Substitutions in a minibinder against a HicB family antitoxin

The binder covers a mixed surface on its target, a bacterial HicB family antitoxin from a type II toxin-antitoxin system. The site includes an acidic loop, a short strand with bulky nonpolar side chains, and a helix bearing both greasy and acidic residues.

Target sequence: MLEPDRYTYHVKWSEEDEEYVALCAKFPSLSWLDESPEVALHGIRRLVADVVADLEANDEVIPKPIAVR

Starting design, a helical minibinder of 86 residues: QSKREIRKEIKKLLLELFKEYGGEEGVEKLFEILEKYADKSDAKILYRMAMKLAKEIEDAKELAEIIYKEHPPLLYEVYLKMKAAQ

This is the structural model for those sequences.
């Protein structure tokens, strides 16, 4: 898995949802909630991959995985 | 109103939307709200991902739960802006 593995992800406990939430820095509106932090991380990676594929199919700008600034 | 209470209300509103309109039409109605209050790129991404789900998931509760799971920060911000406009 090449492009989705280059984005920065983080997983934290969400007090309001009482689950782990996984987030991606370059896609701040996307998340994945799960009781398992590992499942949350896999979910956000899959979601980001699907979104990137959708953006490519629609010829739209894709945020770059590594932020220089 | 606490963040936990707001998140519960968002889940309730999503479920009510999909129960009333069904999956695909419910996603269209959700998109109309997002166009008013969300960043254009975020709204478009939610719409296309949610529409794919609506074509595969017939159960309103399951659909609402997955859409919420994928977009809590966006839905939270939209809810706050919508309430502020009332």
């Amino acid at each position: 898995m090449l492009e989705p593995d280059r984005y920065t992800y983080h997983v934290k406990w969400s007090e309001e949802d009482e689950e782990y939430v996984a987030l991606c820095a370059k896609f701040p509106s996307l998340s994945w909630l799960d009781e398992s932090p590992e499942v949350a991380l896999h979910g956000i990676r899959r979601l980001v991959a699907d979104v990137v594929a959708d953006l490519e199919a629609n010829d739209e700008v894709i945020p770059k995985p590594i932020a220089v600034r | 109103q606490s963040k936990r209470e707001i998140r519960k209300e968002i889940k309730k509103l999503l479920l009510e939307l999909f129960k009333e309109y069904g999956g695909e039409e419910g996603v269209e109605k959700l998109f109309e709200i997002l166009e008013k209050y969300a960043d254009k790129s975020d709204a478009k991404i939610l719409y296309r991902m949610a529409m794919k789900l609506a074509k595969e998931i017939e159960d309103a509760k399951e659909l609402a739960e997955i859409i919420y799971k994928e977009h809590p920060p966006l839905l939270y911000e939209v809810y706050l802006k919508m309430k502020a406009a009332q």

Every structure here, and every gain, loss or lack of change, is computed rather than measured. Each trial modifies the working design, meaning the best so far. Residues belong to the binder unless marked as the target's.

Problem 1. What do Arg48→Val, Lys69→Tyr and Leu74→Ile do to the starting design?

Solution. The calculation strongly disfavors them. Arg48, in helix 3, forms salt bridges with target Asp54 and Glu60. In helix 4, Lys69 rests against target Trp32 and Leu33, and Leu74 against target Ser29. The variant cannot be placed reliably, so its contacts are unknown, though losing positive charge beside an acidic patch may contribute.

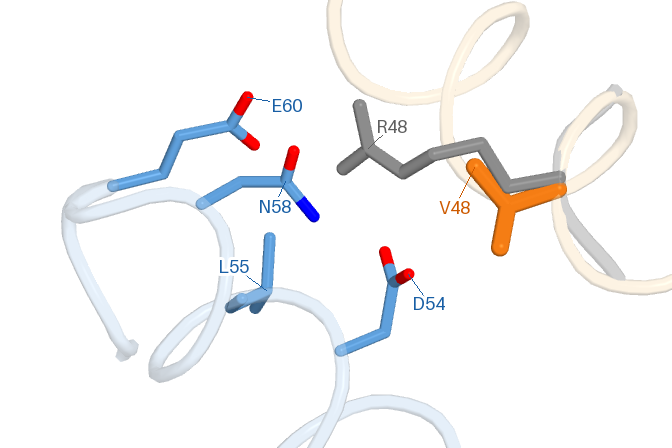
Arg48→Val, overlaid on the earlier pose near target Asp54, Leu55, Asn58 and Glu60, with the old side chain gray, the new one orange and target residues blue. The close-ups each come from a single predicted structure, whose polar contacts are dashed; the text goes by what most predictions agree on, which may be fewer bonds.

Problem 2. How do Met49→Gln, Glu70→Gln and Tyr76→Glu fare?

Solution. They are predicted to boost binding, and all enter the working design. Gln70 still lies against target Trp32 and Leu47 and adds backbone hydrogen bonding to target Ser31; a neutral amide plausibly suits those nonpolar neighbors better than an acid. Gln49 keeps methionine's contact with target Val51 but loses target Asp50 and Asp54. The gain comes although Glu76 approaches the like-charged target Glu16 and Lys11 loses its salt bridge to target Asp17.

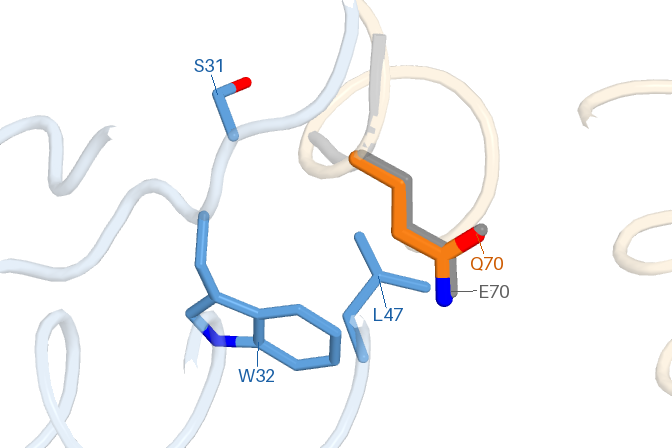
Glu70→Gln beside target Ser31, Trp32 and Leu47.

Problem 3. What follows from Lys3→Glu, Lys8→Arg and Leu13→Met in helix 1?

Solution. Predicted binding is greatly diminished. Glu3 settles against target Glu16, which the lysine only grazes, while positions 8 and 13 have no lasting target contact before or after. The contacts do not explain so large a loss.

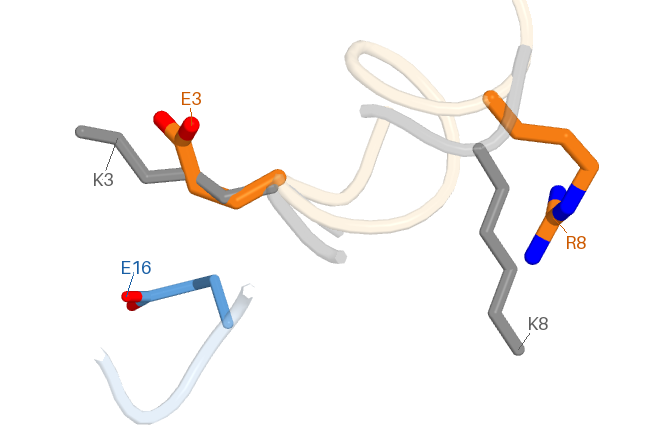
Lys3→Glu and Lys8→Arg, with target Glu16.

Problem 4. How does the calculation judge Leu34→Ala with Ser41→Gln?

Solution. It disfavors the pair. Gln41 gains only glancing contact with target Leu55, Glu60 and Val61. Arg48 shifts toward target Asn58 and loses its salt bridge to target Asp54, which now hydrogen-bonds to Gln49. Position 34 is off the interface in helix 2, where alanine might loosen the binder's own packing.

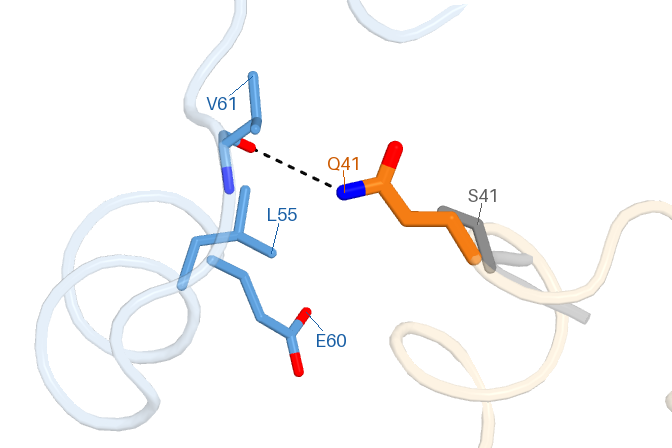
Ser41→Gln near target Leu55, Glu60 and Val61.

Problem 5. What is the effect of Arg4→Phe, Lys11→Tyr and Gln49→Met?

Solution. They are predicted to diminish binding sharply, and no dependable complex emerges. In the working design, Arg4 pairs with target Glu18, Lys11 brushes target Asp17, and Gln49 meets target Val51. Uncharged aromatic rings cannot form salt bridges, so they probably match the acidic loop poorly.

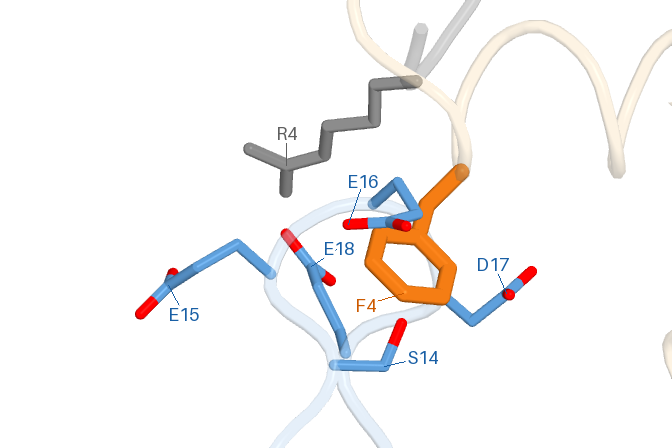
Arg4→Phe, overlaid on the earlier pose beside target Ser14 through Glu18.

Problem 6. What happens when Ser41→Gln accompanies Ala60→Pro?

Solution. The calculation disfavors this combination. Gln41 again skims target Leu55, Glu60 and Val61, and Ile45 gains contact with target Leu55. Position 60 stays off the interface, but proline lacks a backbone amide hydrogen and may disturb helix 4. Both Gln41 variants lose ground, though neither isolates it.

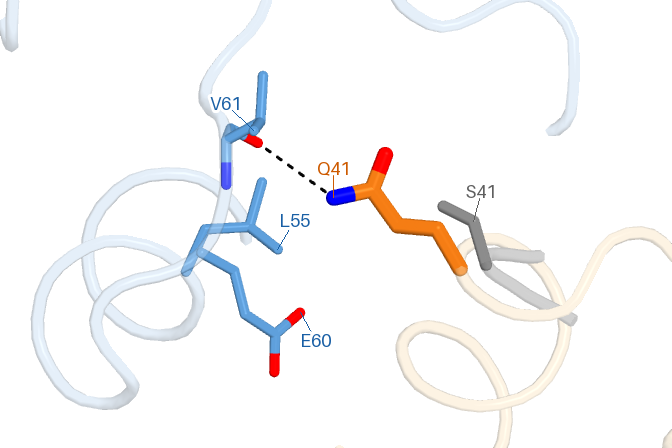
Ser41→Gln with target Leu55, Glu60 and Val61.

Problem 7. Where do Gln49→Thr, Lys69→Arg and His71→Arg lead?

Solution. Modelled binding is much diminished. Thr49 loses contact with target Val51. Lys69 hydrogen-bonds through its backbone to target Ser31 and Leu33, whereas Arg69 hardly reaches that strand. Arg71 meets target Leu30 more fully than histidine does, apparently without making up the difference.

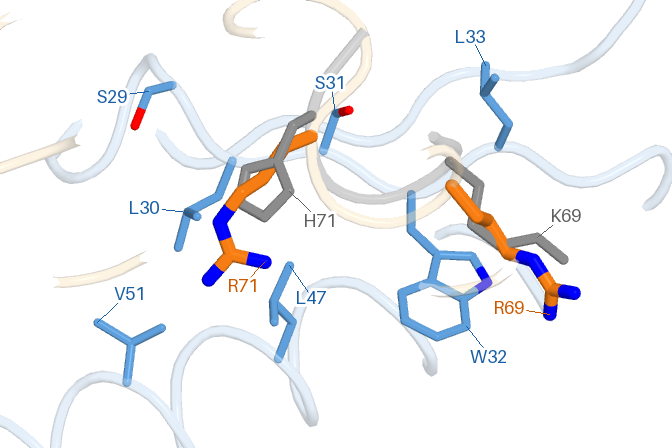
Lys69→Arg and His71→Arg with target Ser29 through Leu33, Leu47 and Val51.

Problem 8. How do Gln49→Arg and Gln70→Glu compare with the working design?

Solution. They are heavily disfavored by the calculation. Arg49 leaves target Val51 for contact with target Leu47 and a salt bridge to target Asp50, while Lys52 loses its bridge to target Asp54. Glu70 keeps glutamine's contacts but returns a charge beside target Trp32 and Leu47, where shedding water may be costly. Either substitution could be responsible.

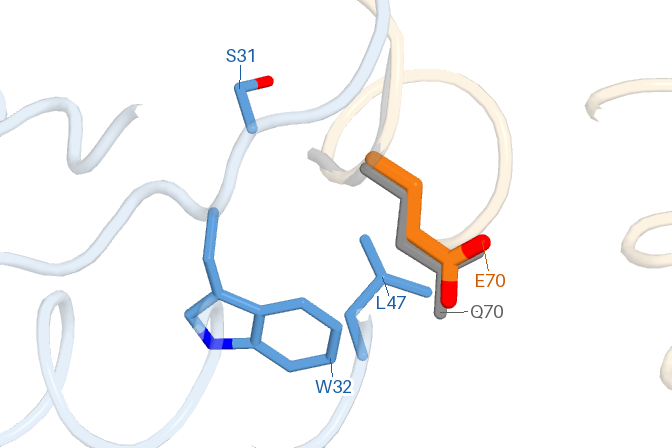
Gln70→Glu beside target Ser31, Trp32 and Leu47.

Problem 9. What comes of Asp42→Tyr and Lys44→Leu in helix 3?

Solution. The pair is predicted to diminish binding greatly, leaving no trustworthy placement. Asp42 hydrogen-bonds to target Ser29, and Lys44 forms a salt bridge with target Glu60. Leucine cannot sustain that bridge, and tyrosine may crowd the target's loop.

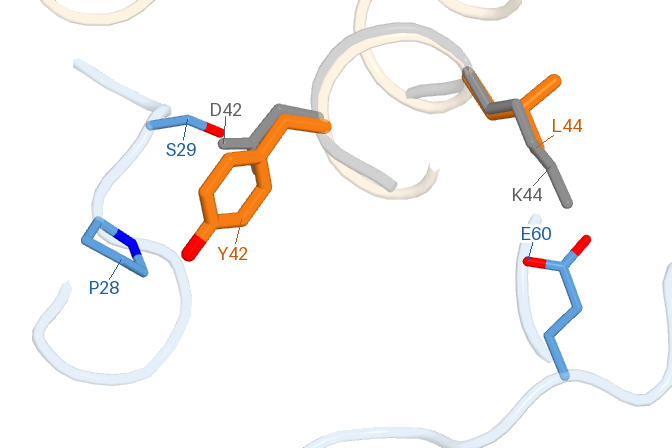
Asp42→Tyr and Lys44→Leu near target Pro28, Ser29 and Glu60.

Problem 10. What do Lys3→Leu, Arg7→Lys and Gln70→Phe do together?

Solution. They diminish predicted binding. Leu3 leans on target Glu16, Lys7 retains the salt bridge to target Asp17, and Phe70 still meets target Trp32 and Leu47. However, position 70 loses part of its hydrogen bonding to target Ser31, while Arg4 and Tyr68 fit less closely against target Glu18 and Asp17, respectively. These small losses may add up.

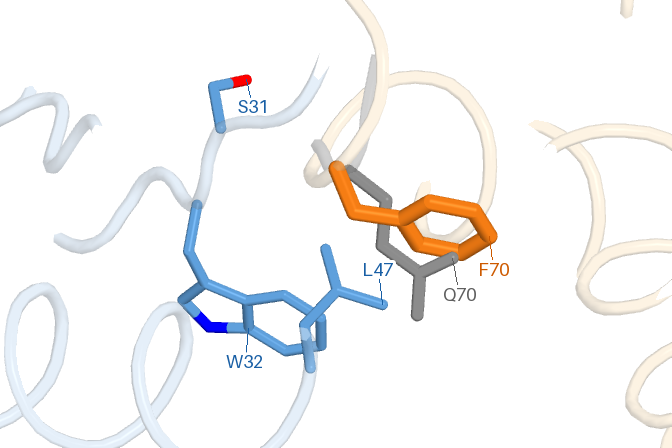
Gln70→Phe beside target Ser31, Trp32 and Leu47.

Problem 11. How is Arg48→Asn with Lys69→Val judged?

Solution. The calculation strongly disfavors it and finds no convincing arrangement. Asparagine cannot reproduce Arg48's salt bridges to target Asp54 and Glu60. Valine, branched close to the backbone, may distort the segment where Lys69 bonds to target Ser31 and Leu33. As in trial 1, these positions change together, so their effects cannot be separated.

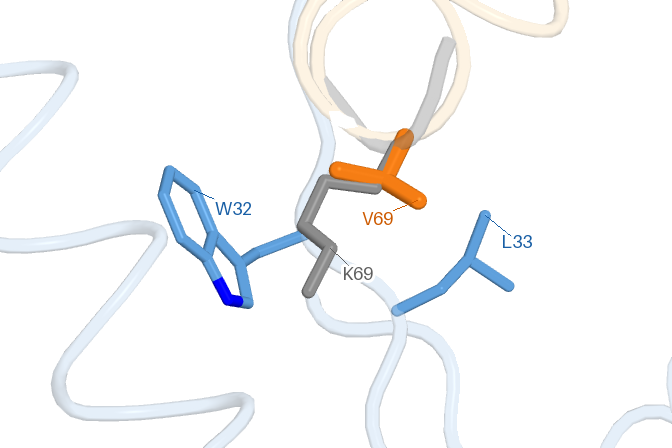
Lys69→Val near target Trp32 and Leu33.

Problem 12. What results from Lys3→Glu and Pro72→Leu?

Solution. Predicted binding receives a large boost, and both join the working design. Leu72 keeps proline's contact with target Leu33 and adds a backbone hydrogen bond to target Ser31, plausibly through the amide hydrogen that proline lacks. Glu3 draws closer to target Glu16. Elsewhere, Lys11 regains its bridge to target Asp17 and Ile45 meets target Leu55, although Tyr68 and Lys69 no longer rest against target Leu33. Since Glu3 also appears in the disfavored trial 3, Leu72 is the likelier contributor, but it is not tested alone.

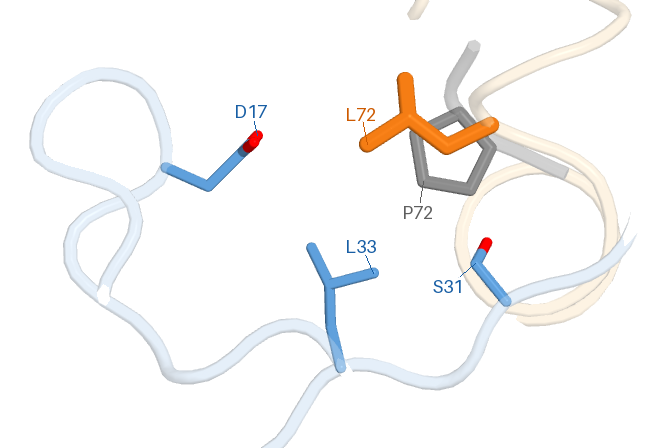
Pro72→Leu with target Asp17, Ser31 and Leu33.

Problem 13. How do Glu3→Lys, Asp42→Val and Gln70→Met fare?

Solution. Predicted binding is essentially unchanged, and the working design stands. Lys3 keeps the contact with target Glu16, while Val42 loosens that with target Ser29. Met70, uncharged and flexible like glutamine, preserves the backbone bond to target Ser31 and the fit against target Trp32 and Leu47.

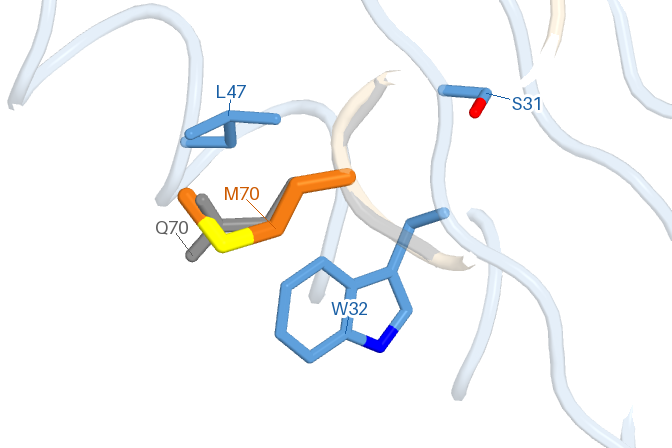
Gln70→Met beside target Ser31, Trp32 and Leu47.

Problem 14. What is the effect of Ile45→Val, Pro73→Leu and Leu74→Ile?

Solution. The set is disfavored by the calculation. The shorter Val45 keeps target Val51 but loses target Leu55. Pro73 nestles against target Ser29, Leu30 and Ser31, whereas Leu73 meets target Leu23 instead. Position 74 grazes target Ser29 either way, suggesting that the cost lies at 45 or 73.

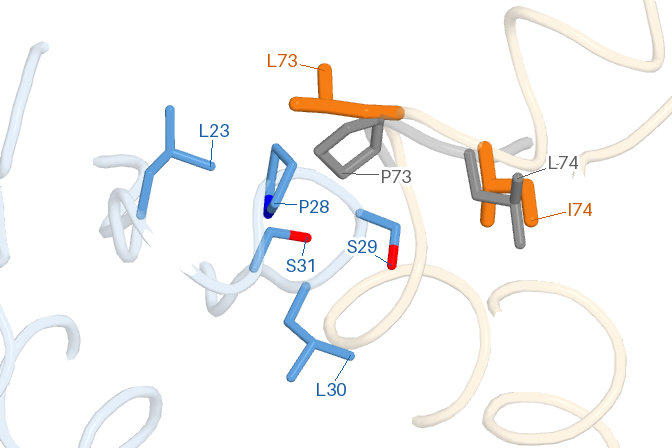
Pro73→Leu and Leu74→Ile with target Leu23 and Pro28 through Ser31.

Problem 15. What happens with Lys69→Ser and His71→Gln?

Solution. The calculation shows no clear preference, so neither is kept. Ser69 retains the backbone hydrogen bonds to target Ser31 and Trp32, trading lysine's packing against that tryptophan for a hydrogen bond to the backbone of target Leu33. Position 71 remains in faint contact. Backbone placement may matter more than charge at 69.

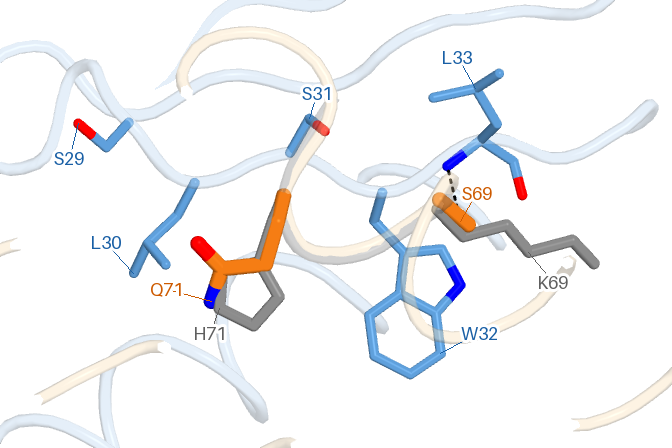
Lys69→Ser and His71→Gln along target Ser29 through Leu33.

Problem 16. What follows from Ile45→Ser and Leu72→Tyr?

Solution. They are predicted to diminish binding. Small, polar Ser45 scarcely reaches target Val51 and Leu55, which isoleucine covers. Tyr72 spreads across target Val21, Ser31 and Leu33 but lacks leucine's backbone hydrogen bond, and Arg48 loses its bridge to target Asp54. The ring's broader contact apparently does not compensate.

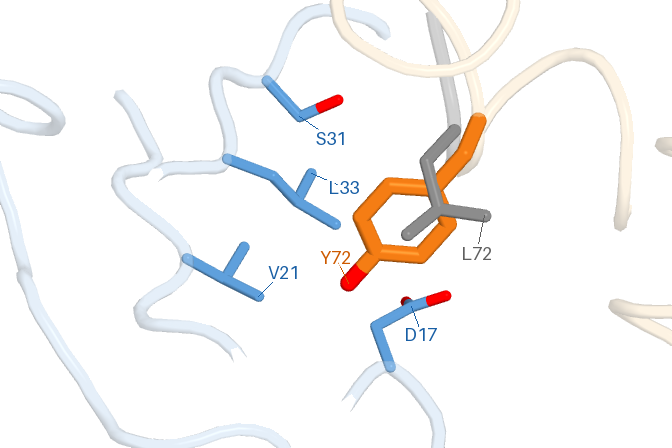
Leu72→Tyr with target Asp17, Val21, Ser31 and Leu33.

The best design comes from trial 12 and is strongly favored over the start by the calculation, with a confidently predicted interface. It carries Lys3→Glu, Met49→Gln, Glu70→Gln, Pro72→Leu and Tyr76→Glu.

Final sequence: QSEREIRKEIKKLLLELFKEYGGEEGVEKLFEILEKYADKSDAKILYRQAMKLAKEIEDAKELAEIIYKQHLPLLEEVYLKMKAAQ

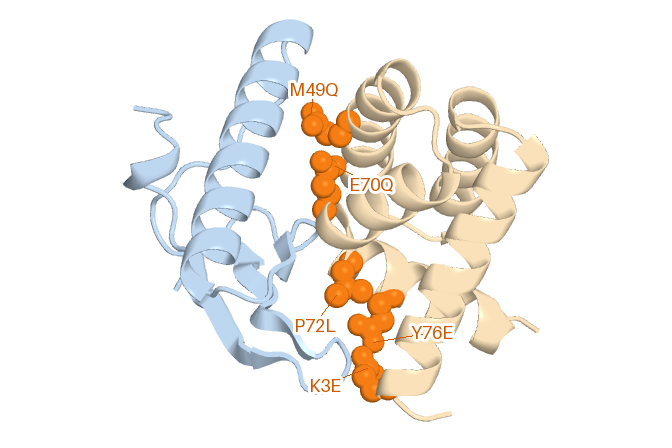
The final complex, with the target pale blue, the binder pale orange and side chains that differ from the start as orange spheres.

The predictions favor a binder whose backbone at positions 69, 70 and 72 hydrogen-bonds to the target around Ser31 and Trp32. They accept lysine or serine at 69, and favor designs with a flexible, uncharged glutamine or methionine at 70, leucine at 72 and proline at 73. Along the target helix, they favor nonpolar Ile45 spanning target Val51 and Leu55, with neutral Gln49 alongside. Positive side chains complete the interface: Arg4, Arg7 and Lys11 face target Asp17 and Glu18, while Arg48 and Lys52 face the patch around target Asp54 and Glu60.

The predictions disfavor combinations that strip charge from positions 4, 44 or 48, shrink Ile45, put tyrosine at 42, return an acid to 70, or place tyrosine, valine or arginine at 69. Every trial combines substitutions, so each preference for a single position remains an inference.